Interviewer: One phenylalanine on our target, the putative monooxygenase ydhR, is surrounded by loops from both chains of the starting antibody Fv.

The target is: MPVLLQVDFKSEGPFGQEMSEAYADLAKSINGEPGFLWKIWTENEETQEAGGIYLFDTRQHAEDYLTMHTARLESFGITGIRGRIFDVNGPLTEMTSGPVK

The starting design is: VH: QVQLVQSGAEVKKPGSSVKVSCKASGGTFSRGRISWVRQAPGQGLEYLGYINPRNGDTRYNQKFKGRVTITADKSTSTAYMELSSLRSEDTAVYYCARGILNMSTLSLIEYWGQGTMVTVSS VL: DVVMTQSPLSLPVTLGQPASISCRSSQSLDERIADDTLYWFQQRPGQSPRRLIYKASTLDSGVPDRFSGSGSGTDFTLKISRVEAEDVGVYYCMQIHKGLRTFGQGTKLEIK

Structure prediction before any mutation:
């Protein structure tokens, strides 16, 4: 069963188009993460936050990524890191046309 | 075209304080961190800490806890490093450095100022 | 605290020959974090330091391709494939941990 990972943190920027350009290589590299299925990249310039909504094939892969990525963000002095893993309710998500794969 | 221009050389007595300035030009001052690094004569580089000019957050090397204060003034695009209770061992060239954190380039120390010589002698 | 140990501390090299500098971190980090947080700097005589390499192996803009970085985890290497006269100076590795930076002792490269 796939699981959903939510991550957000305080971001020094960039945002918008500049973020898209600056993070393109990171976005490409995430496709190689174990169990990674997809990511919605999130940003809020007003609150100075960034992050993503990820889908992983297994809870273990999501937990491994969250542990590594949290430690990486902390290593650079990033604060306000929130990471949460959720099971996906498949029937309800499908009824609302949400991506489950 | 990011440039960091530091204040001039200083000669100080033991027990006093020094405040070095670092004026940034080019790019947006509040984006990225201003770091401070020193180098004693004939010695290696030693990190003091940084400030995030956007929100004022600071982080200091524990070695200098209580003696170093890093501040920023967004209206003048200038960062400052103050070191108190000076000792002869604090004689060094002090550098400011700027870098923008993003997870793709990880460019936290990218541009360096010219350095400021601080001499502590009686 | 993180300690970065460089070897050798003094490196005399004949022009046109290769040079190799080691850097070891006392901090045992996840290999990917260690690599992402590892930098190399060059300081030419009388100048401010200049970044050469970030993320352990990525060359900074304008750095000649005779420079390369490799290694992972706790052991990293800077290489110069063919030393030029302009390469004289001191080379530092640096690692970021908890938002703070720790430099190695430096390696002085000289032409013999």
């Amino acid at each position: 069963m796939p699981v959903l990972l939510q991550v957000d943190f305080k971001s020094e920027g960039p945002f918008g188009q500049e973020m898209s350009e600056a993070y393109a290589d990171l976005a490409k590299s995430i496709n190689g993460e174990p169990g990674f299925l997809w990511k919605i990249w999130t940003e809020n310039e007003e609150t100075q936050e960034a992050g993503g909504i990820y889908l992983f094939d297994t809870r273990q892969h999501a937990e491994d990524y969250l542990t590594m990525h949290t430690a990486r963000l902390e290593s650079f002095g990033i604060t306000g890191i929130r990471g949460r893993i959720f099971d996906v309710n498949g029937p309800l998500t499908e009824m609302t046309s949400g991506p489950v794969k | 075209q990011v440039q960091l221009v530091q204040s001039g050389a200083e000669v100080k007595k033991p027990g006093s304080s020094v405040k070095v300035s670092c004026k940034a030009s080019g790019g947006t001052f509040s984006r990225g961190r201003i770091s401070w690094v020193r180098q004693a004569p004939g010695q290696g580089l030693e990190y003091l800490g940084y400030i995030n000019p956007r929100n004022g957050d600071t982080r200091y090397n524990q070695k200098f806890k209580g003696r170093v204060t890093i501040t920023a003034d967004k209206s003048t695009s200038t960062a400052y490093m103050e070191l108190s209770s000076l000792r002869s061992e604090d004689t060094a060239v002090y550098y400011c450095a700027r870098g923008i954190l993003n997870m793709s380039t990880l460019s936290l120390i990218e541009y360096w100022g010219q350095g400021t010589m601080v001499t502590v002698s009686s | 605290d993180v300690v970065m140990t460089q070897s050798p501390l003094s490196l005399p090299v004949t022009l046109g020959q290769p040079a190799s500098i080691s850097c070891r971190s006392s901090q045992s980090l996840d290999e990917r974090i260690a690599d992402d947080t590892l930098y190399w700097f060059q300081q030419r005589p009388g100048q401010s330091p200049r970044r050469l390499i970030y993320k352990a192996s990525t060359l900074d803009s304008g750095v000649p391709d005779r420079f390369s970085g490799s290694g992972s985890g706790t052991d990293f290497t800077l290489k110069i494939s063919r030393v030029e006269a302009e390469d004289v100076g001191v080379y530092y590795c640096m690692q970021i941990h908890k938002g703070l930076r720790t430099f190695g002792q430096g390696t002085k490269l000289e032409i013999k």

How do they meet?

Designer: That residue is target F76, cradled by VH L101, L106 and L108 and VL T37 and I96. Nearby, VH R33 pairs with target E12, and VL D36 with target R72. Every structure and every verdict on binding here is computed, not measured. Numbering runs sequentially along each chain, and each mutant is compared with the reference, the best design so far.

Interviewer: What happens with VH S104N, VH L106W and VL I33V?

Designer: Together they are predicted to weaken binding greatly. In the reference, VH S104 hydrogen-bonds to the backbone of target A22, VH L106 rests against target F76, and VL I33 covers target A71 and R72. Two side chains grow and one shrinks, but the mutant has no reliable modelled position, so the cause is unclear.

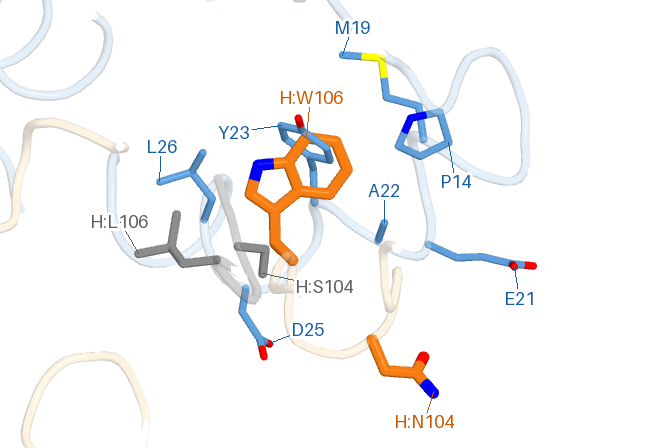
VH L106W and S104N are overlaid on the reference pose near target A22, Y23 and L26, with old side chains gray, new ones orange and target residues blue. Here and below, any dashes link polar atoms that lie close in one sampled model; only those that persist from model to model count as bonds in the text.

Interviewer: And VH N55D with VH L106W?

Designer: This pair is predicted to weaken binding sharply. VH N55, in CDR-H2, has no lasting target contact and becomes acidic, while the leucine against target F76 becomes a broad aromatic. The new contacts are uncertain, and neither replacement can be blamed alone.

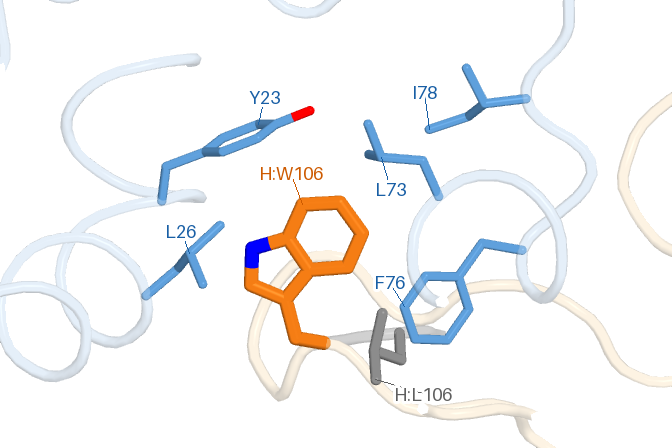
VH L106W is shown with target Y23, L26, L73 and F76.

Interviewer: What about VL I33V and D36E?

Designer: They are predicted to weaken binding. Both original CDR-L1 residues lie against target R72, the aspartate forming a salt bridge. The replacements keep their chemical character but alter their reach, and without a dependable structure the loss goes unexplained.

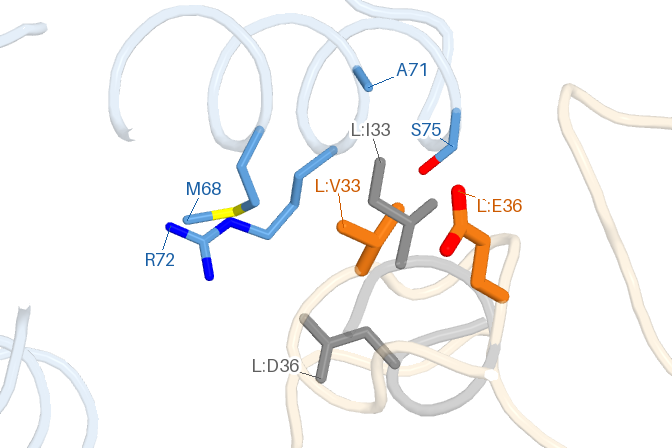
VL I33V and D36E appear beside target A71 and R72.

Interviewer: How do VH R54H, VL T37V and VL G99Q fare?

Designer: Binding is predicted to weaken greatly. Originally, VH R54 hydrogen-bonds to target Q48, VL T37 touches target F76, and VL G99 makes a backbone hydrogen bond with target S75. Glycine permits backbone shapes that glutamine may resist, but that is only an inference, since the mutant cannot be placed confidently.

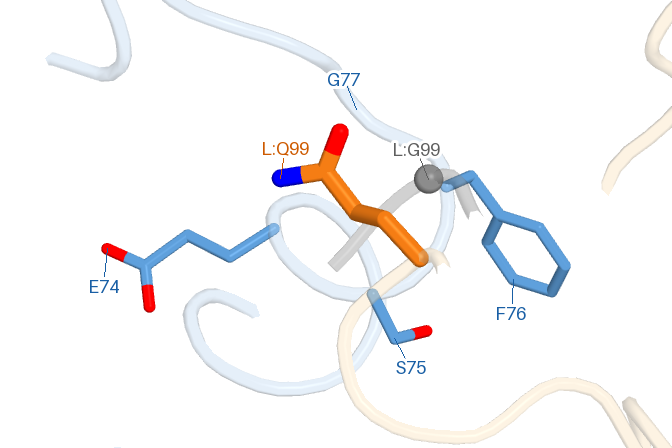
VL G99Q is drawn with target S75, F76 and G77.

Interviewer: Suppose CDR-H3 takes VH L101W and S104R?

Designer: That is predicted to weaken binding severely. VH L101 fits against target F76 and I78, and the small VH S104 bonds to the target backbone. Much larger side chains might crowd these spots, though no trustworthy arrangement emerges to confirm it.

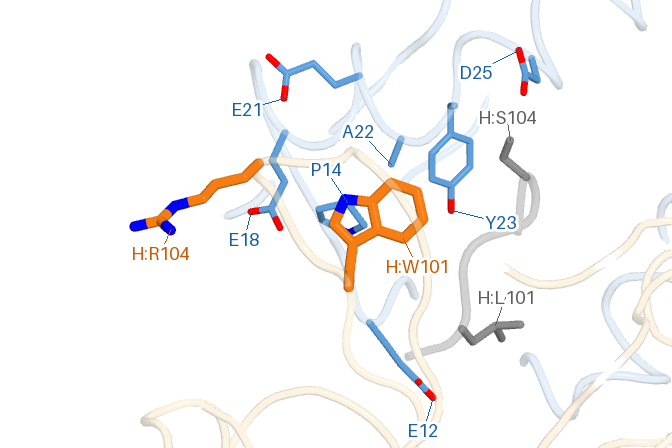
VH L101W and S104R are overlaid on the reference pose near target E12, P14, A22 and Y23.

Interviewer: What do VH R33Q and R59K do?

Designer: They are predicted to weaken binding. VH R33 forms a salt bridge with target E12 and a hydrogen bond to the target F76 backbone, while VH R59 only grazes target G77 and T79. Glutamine removes a charge and lysine keeps one, but the resulting contacts are too uncertain to say which matters.

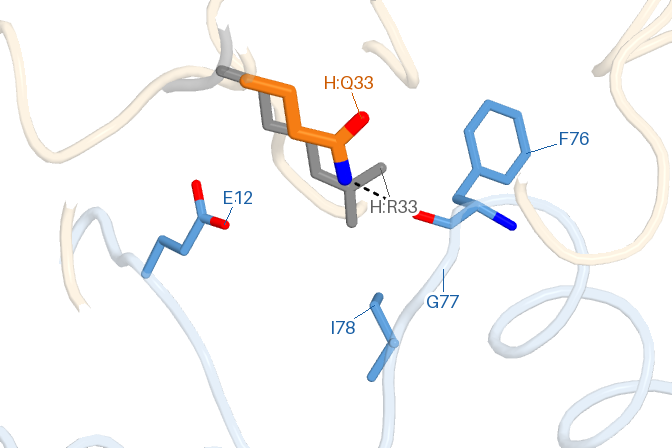
VH R33Q is shown near target E12 and F76.

Interviewer: And VH N55D with VL L29R?

Designer: This mutant is predicted to strengthen binding, and it becomes the reference. Neither original residue holds a steady contact. Now VH D55 forms a salt bridge with target K10, and VL R29 brushes target S75. The new charge pair plausibly helps, although the replacements are not separated. Some packing disappears, between VH M103 and target L26 and between VL D36 and target R72.

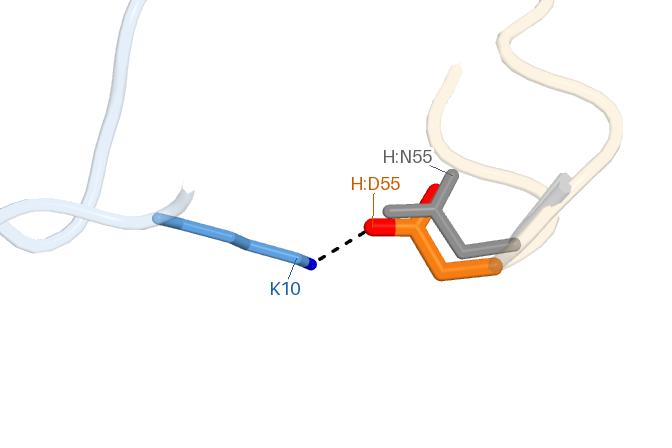
VH N55D appears with target K10.

Interviewer: From there, what about VH M103F and VL D36I?

Designer: They are predicted to weaken binding greatly. A flexible methionine against target Y23 becomes a rigid ring, and isoleucine cannot reproduce the aspartate's salt bridge with target R72. Either could be costly, and the mutant's placement is unresolved.

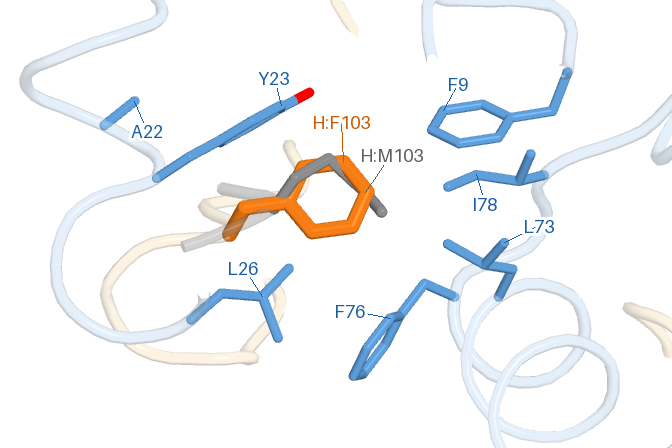
VH M103F is drawn among target F9, Y23, L26 and L73.

Interviewer: What comes of VH N52K with VH L106W?

Designer: Binding is predicted to strengthen, so both are carried forward. VH N52 hydrogen-bonds to target E12, whereas lysine lies along that glutamate, forms a salt bridge with it and bonds to the target G77 backbone. VH L106 touches target R72 and F76 in the reference, and tryptophan extends this to target L26, H69 and L73. VH S104 also gains a bond to the target L26 backbone, while VH R33 loses its packing against target E12.

VH D55 and W106 are now together, despite their poor showing as a pair in the starting design. Their value apparently depends on the surrounding residues.

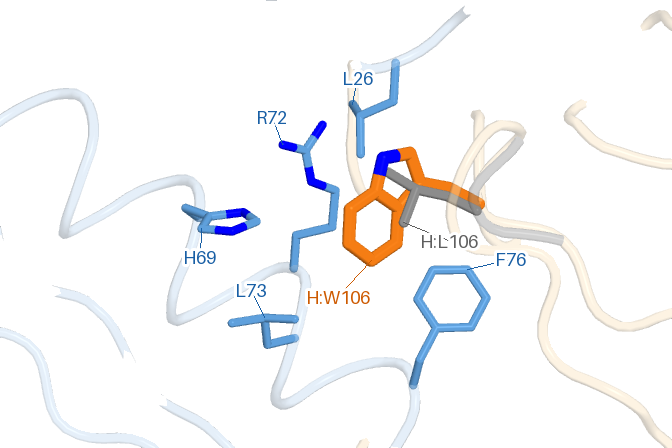
VH L106W is shown with target L26, H69, R72, L73 and F76.

Interviewer: How about VH R31L, VH Y50V and VL R29G?

Designer: The combination is predicted to weaken binding sharply. Leucine cannot keep the salt bridge from VH R31 to target E18. VH Y50 and VL R29 only skim target G77 and S75 respectively, though they might also support their loops. With no reliable structure, these remain possibilities.

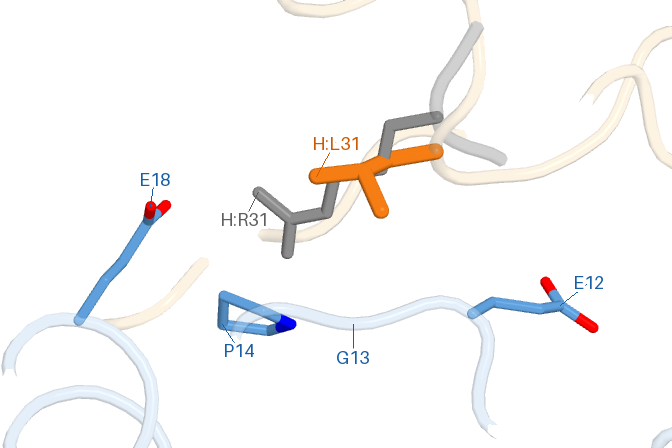
VH R31L is overlaid on the reference pose near target P14 and E18.

Interviewer: And VH S107Y with VL T37L?

Designer: Predicted binding stays about the same, so the reference stands. The tyrosine only grazes target F76, as the serine does, and the leucine rests on that ring like the threonine. VL R29 gains a hydrogen bond to target S75 while VH R54 loses one to target S11. The added bulk seems to buy little.

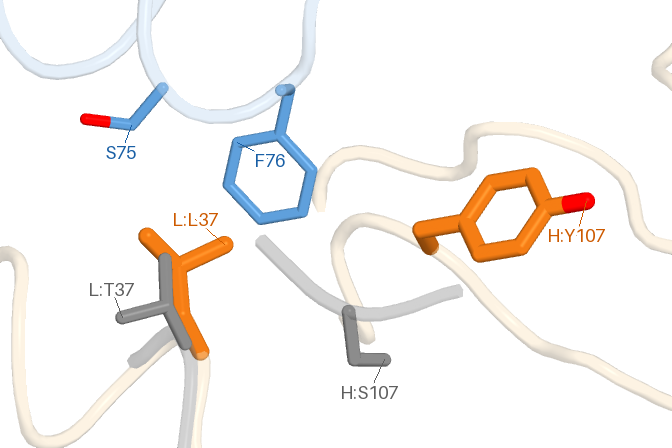
VL T37L and VH S107Y appear beside target S75 and F76.

Interviewer: What follows from VH G99L, VH S104N and VL D36E?

Designer: They are predicted to strengthen binding, and all three enter the reference. VH N104 keeps the serine's hydrogen bonds to the backbone of target A22 and L26, adds one to that of target D25, and packs more broadly there. VL E36 forms a salt bridge with target R72, which the shorter aspartate by now scarcely reaches. VH L99, like the glycine, makes no steady contact.

Elsewhere, VL R29 gains its bond to target S75, while VH R54 loses its bond to target S11 and VH W106 its packing against target L26. Longer polar side chains may suit this interface, but both also occur in earlier losing mutants, and neither earns sole credit.

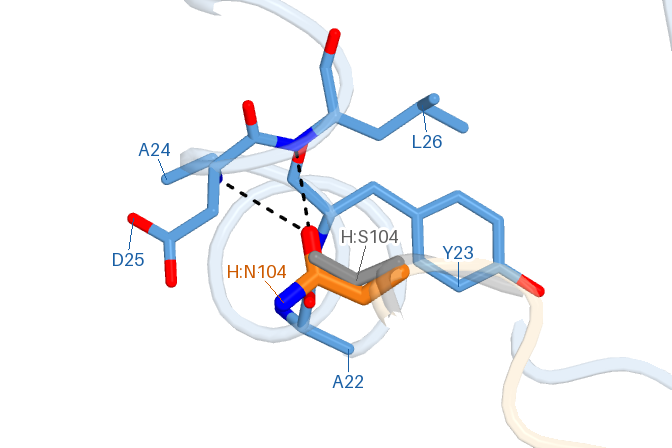
VH S104N is drawn along target A22 through L26.

Interviewer: What about VH R33M and VL I33V?

Designer: They are predicted to leave binding essentially unchanged, and neither is kept. Valine covers target A71 and R72 as isoleucine does. Methionine gives up the arginine's bonds to target E12 and F76, and VH R31 loses its salt bridge with target E18. New contacts may compensate, as VH G32 and R54 engage target E12 and VH L108 meets target F76.

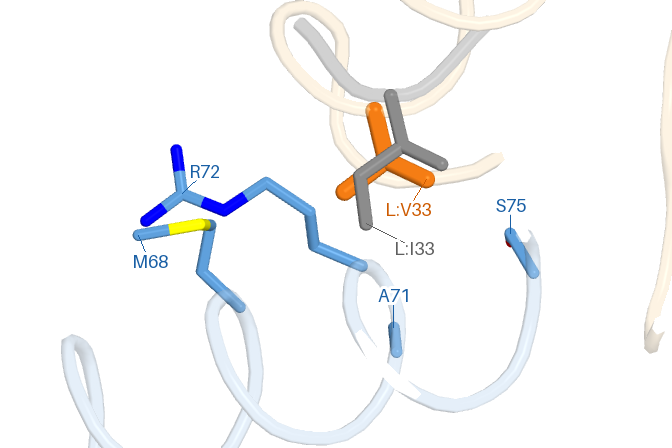
VL I33V is shown with target M68, A71 and R72.

Interviewer: And VL I33V with VL D35K?

Designer: Predicted binding holds level, and the reference stays. Valine again preserves the packing against target A71 and R72, and VL position 35 has no stable target contact with either charge. VL D30 gains a contact with target M68, to no evident benefit.

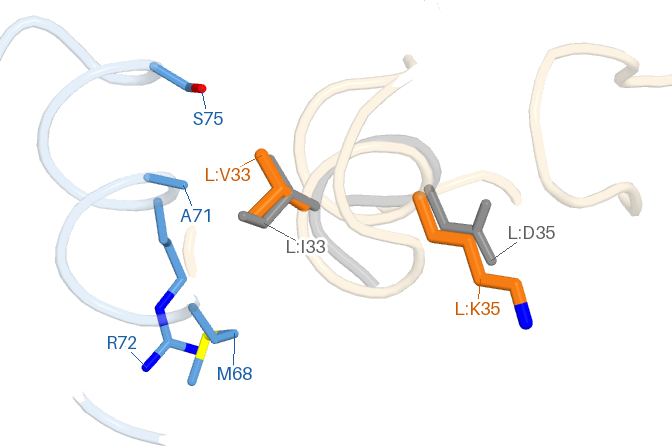
VL I33V and D35K appear near target M68, A71 and R72.

Interviewer: How do VL R29N, Y39F and K98R turn out?

Designer: This set is predicted to weaken binding. VL N29 loses the arginine's hydrogen bond to target S75. VL position 39 still brushes target F76, and VL R98 retains the backbone bond with target S75. The lost bond is a plausible cause, though not an isolated one, and the decline comes despite a new bond from VH N104 to target D25.

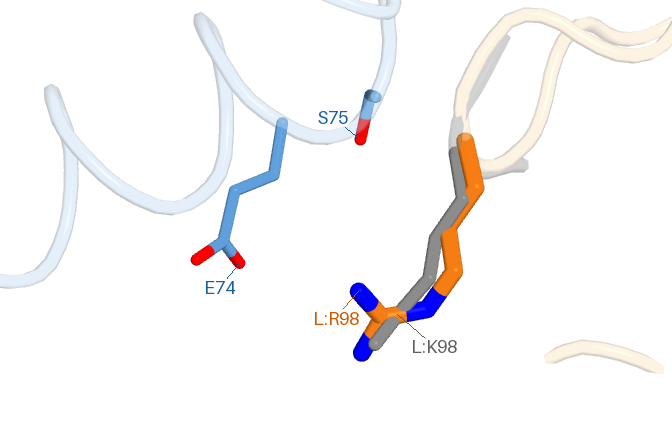
VL K98R is drawn beside target E74 and S75.

Interviewer: What happens with VL L38F and I96L?

Designer: Little change in binding is predicted, so neither is adopted. VL position 38 makes no steady target contact either way, and VL L96 sits against target F76 like the isoleucine. VL K98 loses its backbone bond with target S75 without an apparent net cost.

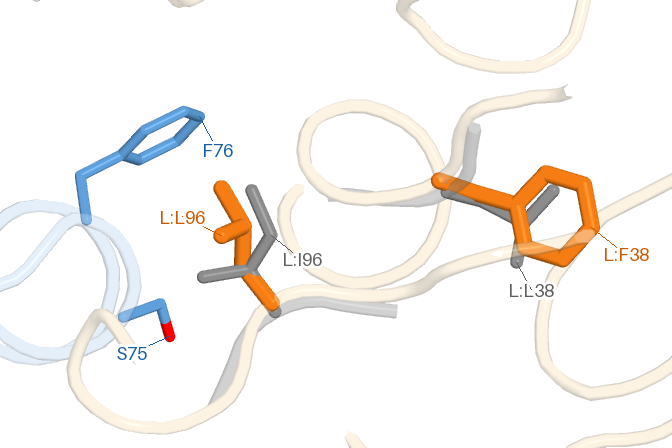
VL I96L and L38F are shown with target S75 and F76.

Interviewer: Which design comes out best overall?

Designer: The one carrying VH N52K, N55D, G99L, S104N and L106W with VL L29R and D36E. Its predicted binding is far stronger than the starting design's, with moderate confidence in the modelled interface.

Its sequence is: VH: QVQLVQSGAEVKKPGSSVKVSCKASGGTFSRGRISWVRQAPGQGLEYLGYIKPRDGDTRYNQKFKGRVTITADKSTSTAYMELSSLRSEDTAVYYCARLILNMNTWSLIEYWGQGTMVTVSS VL: DVVMTQSPLSLPVTLGQPASISCRSSQSRDERIADETLYWFQQRPGQSPRRLIYKASTLDSGVPDRFSGSGSGTDFTLKISRVEAEDVGVYYCMQIHKGLRTFGQGTKLEIK

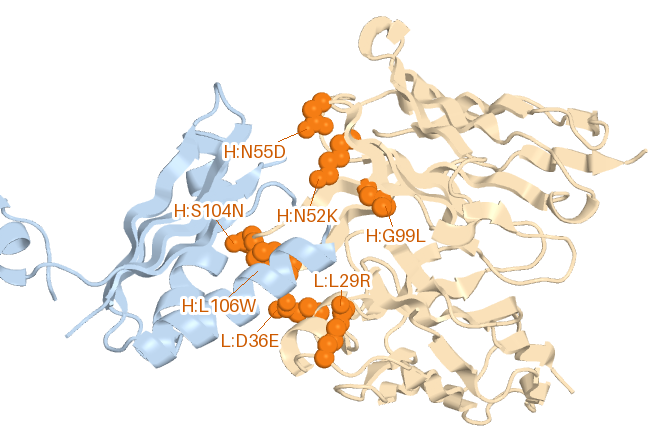
The whole final complex shows the target in pale blue and the binder in pale orange, with side chains that differ from the start as orange spheres.

Interviewer: So what does this target want from a binder?

Designer: The predictions favor a largely hydrophobic cradle around target F76, made by VH L101 and W106 with VL T37 and I96, alongside VH M103 against target F9 and Y23. Around it they favor complementary charges: VH K52 for target E12, VH D55 and D57 for target K10, and VL E36 for target R72. Hydrogen bonds complete the interface, from VH N104 to the target backbone around A22 to L26, and from VL R29 and the CDR-L3 backbone to target S75.

They disfavor combinations that put bulky residues at VH 101 and 104 together, pair an aromatic at VH 103 with loss of the acid at VL 36, or remove VL R29 or G99, although those replacements never appear alone. Modest aliphatic swaps at VL 33, 37 and 96 can be tolerated. Judge each side chain in context, because the same replacement can appear in both a predicted loss and a predicted gain.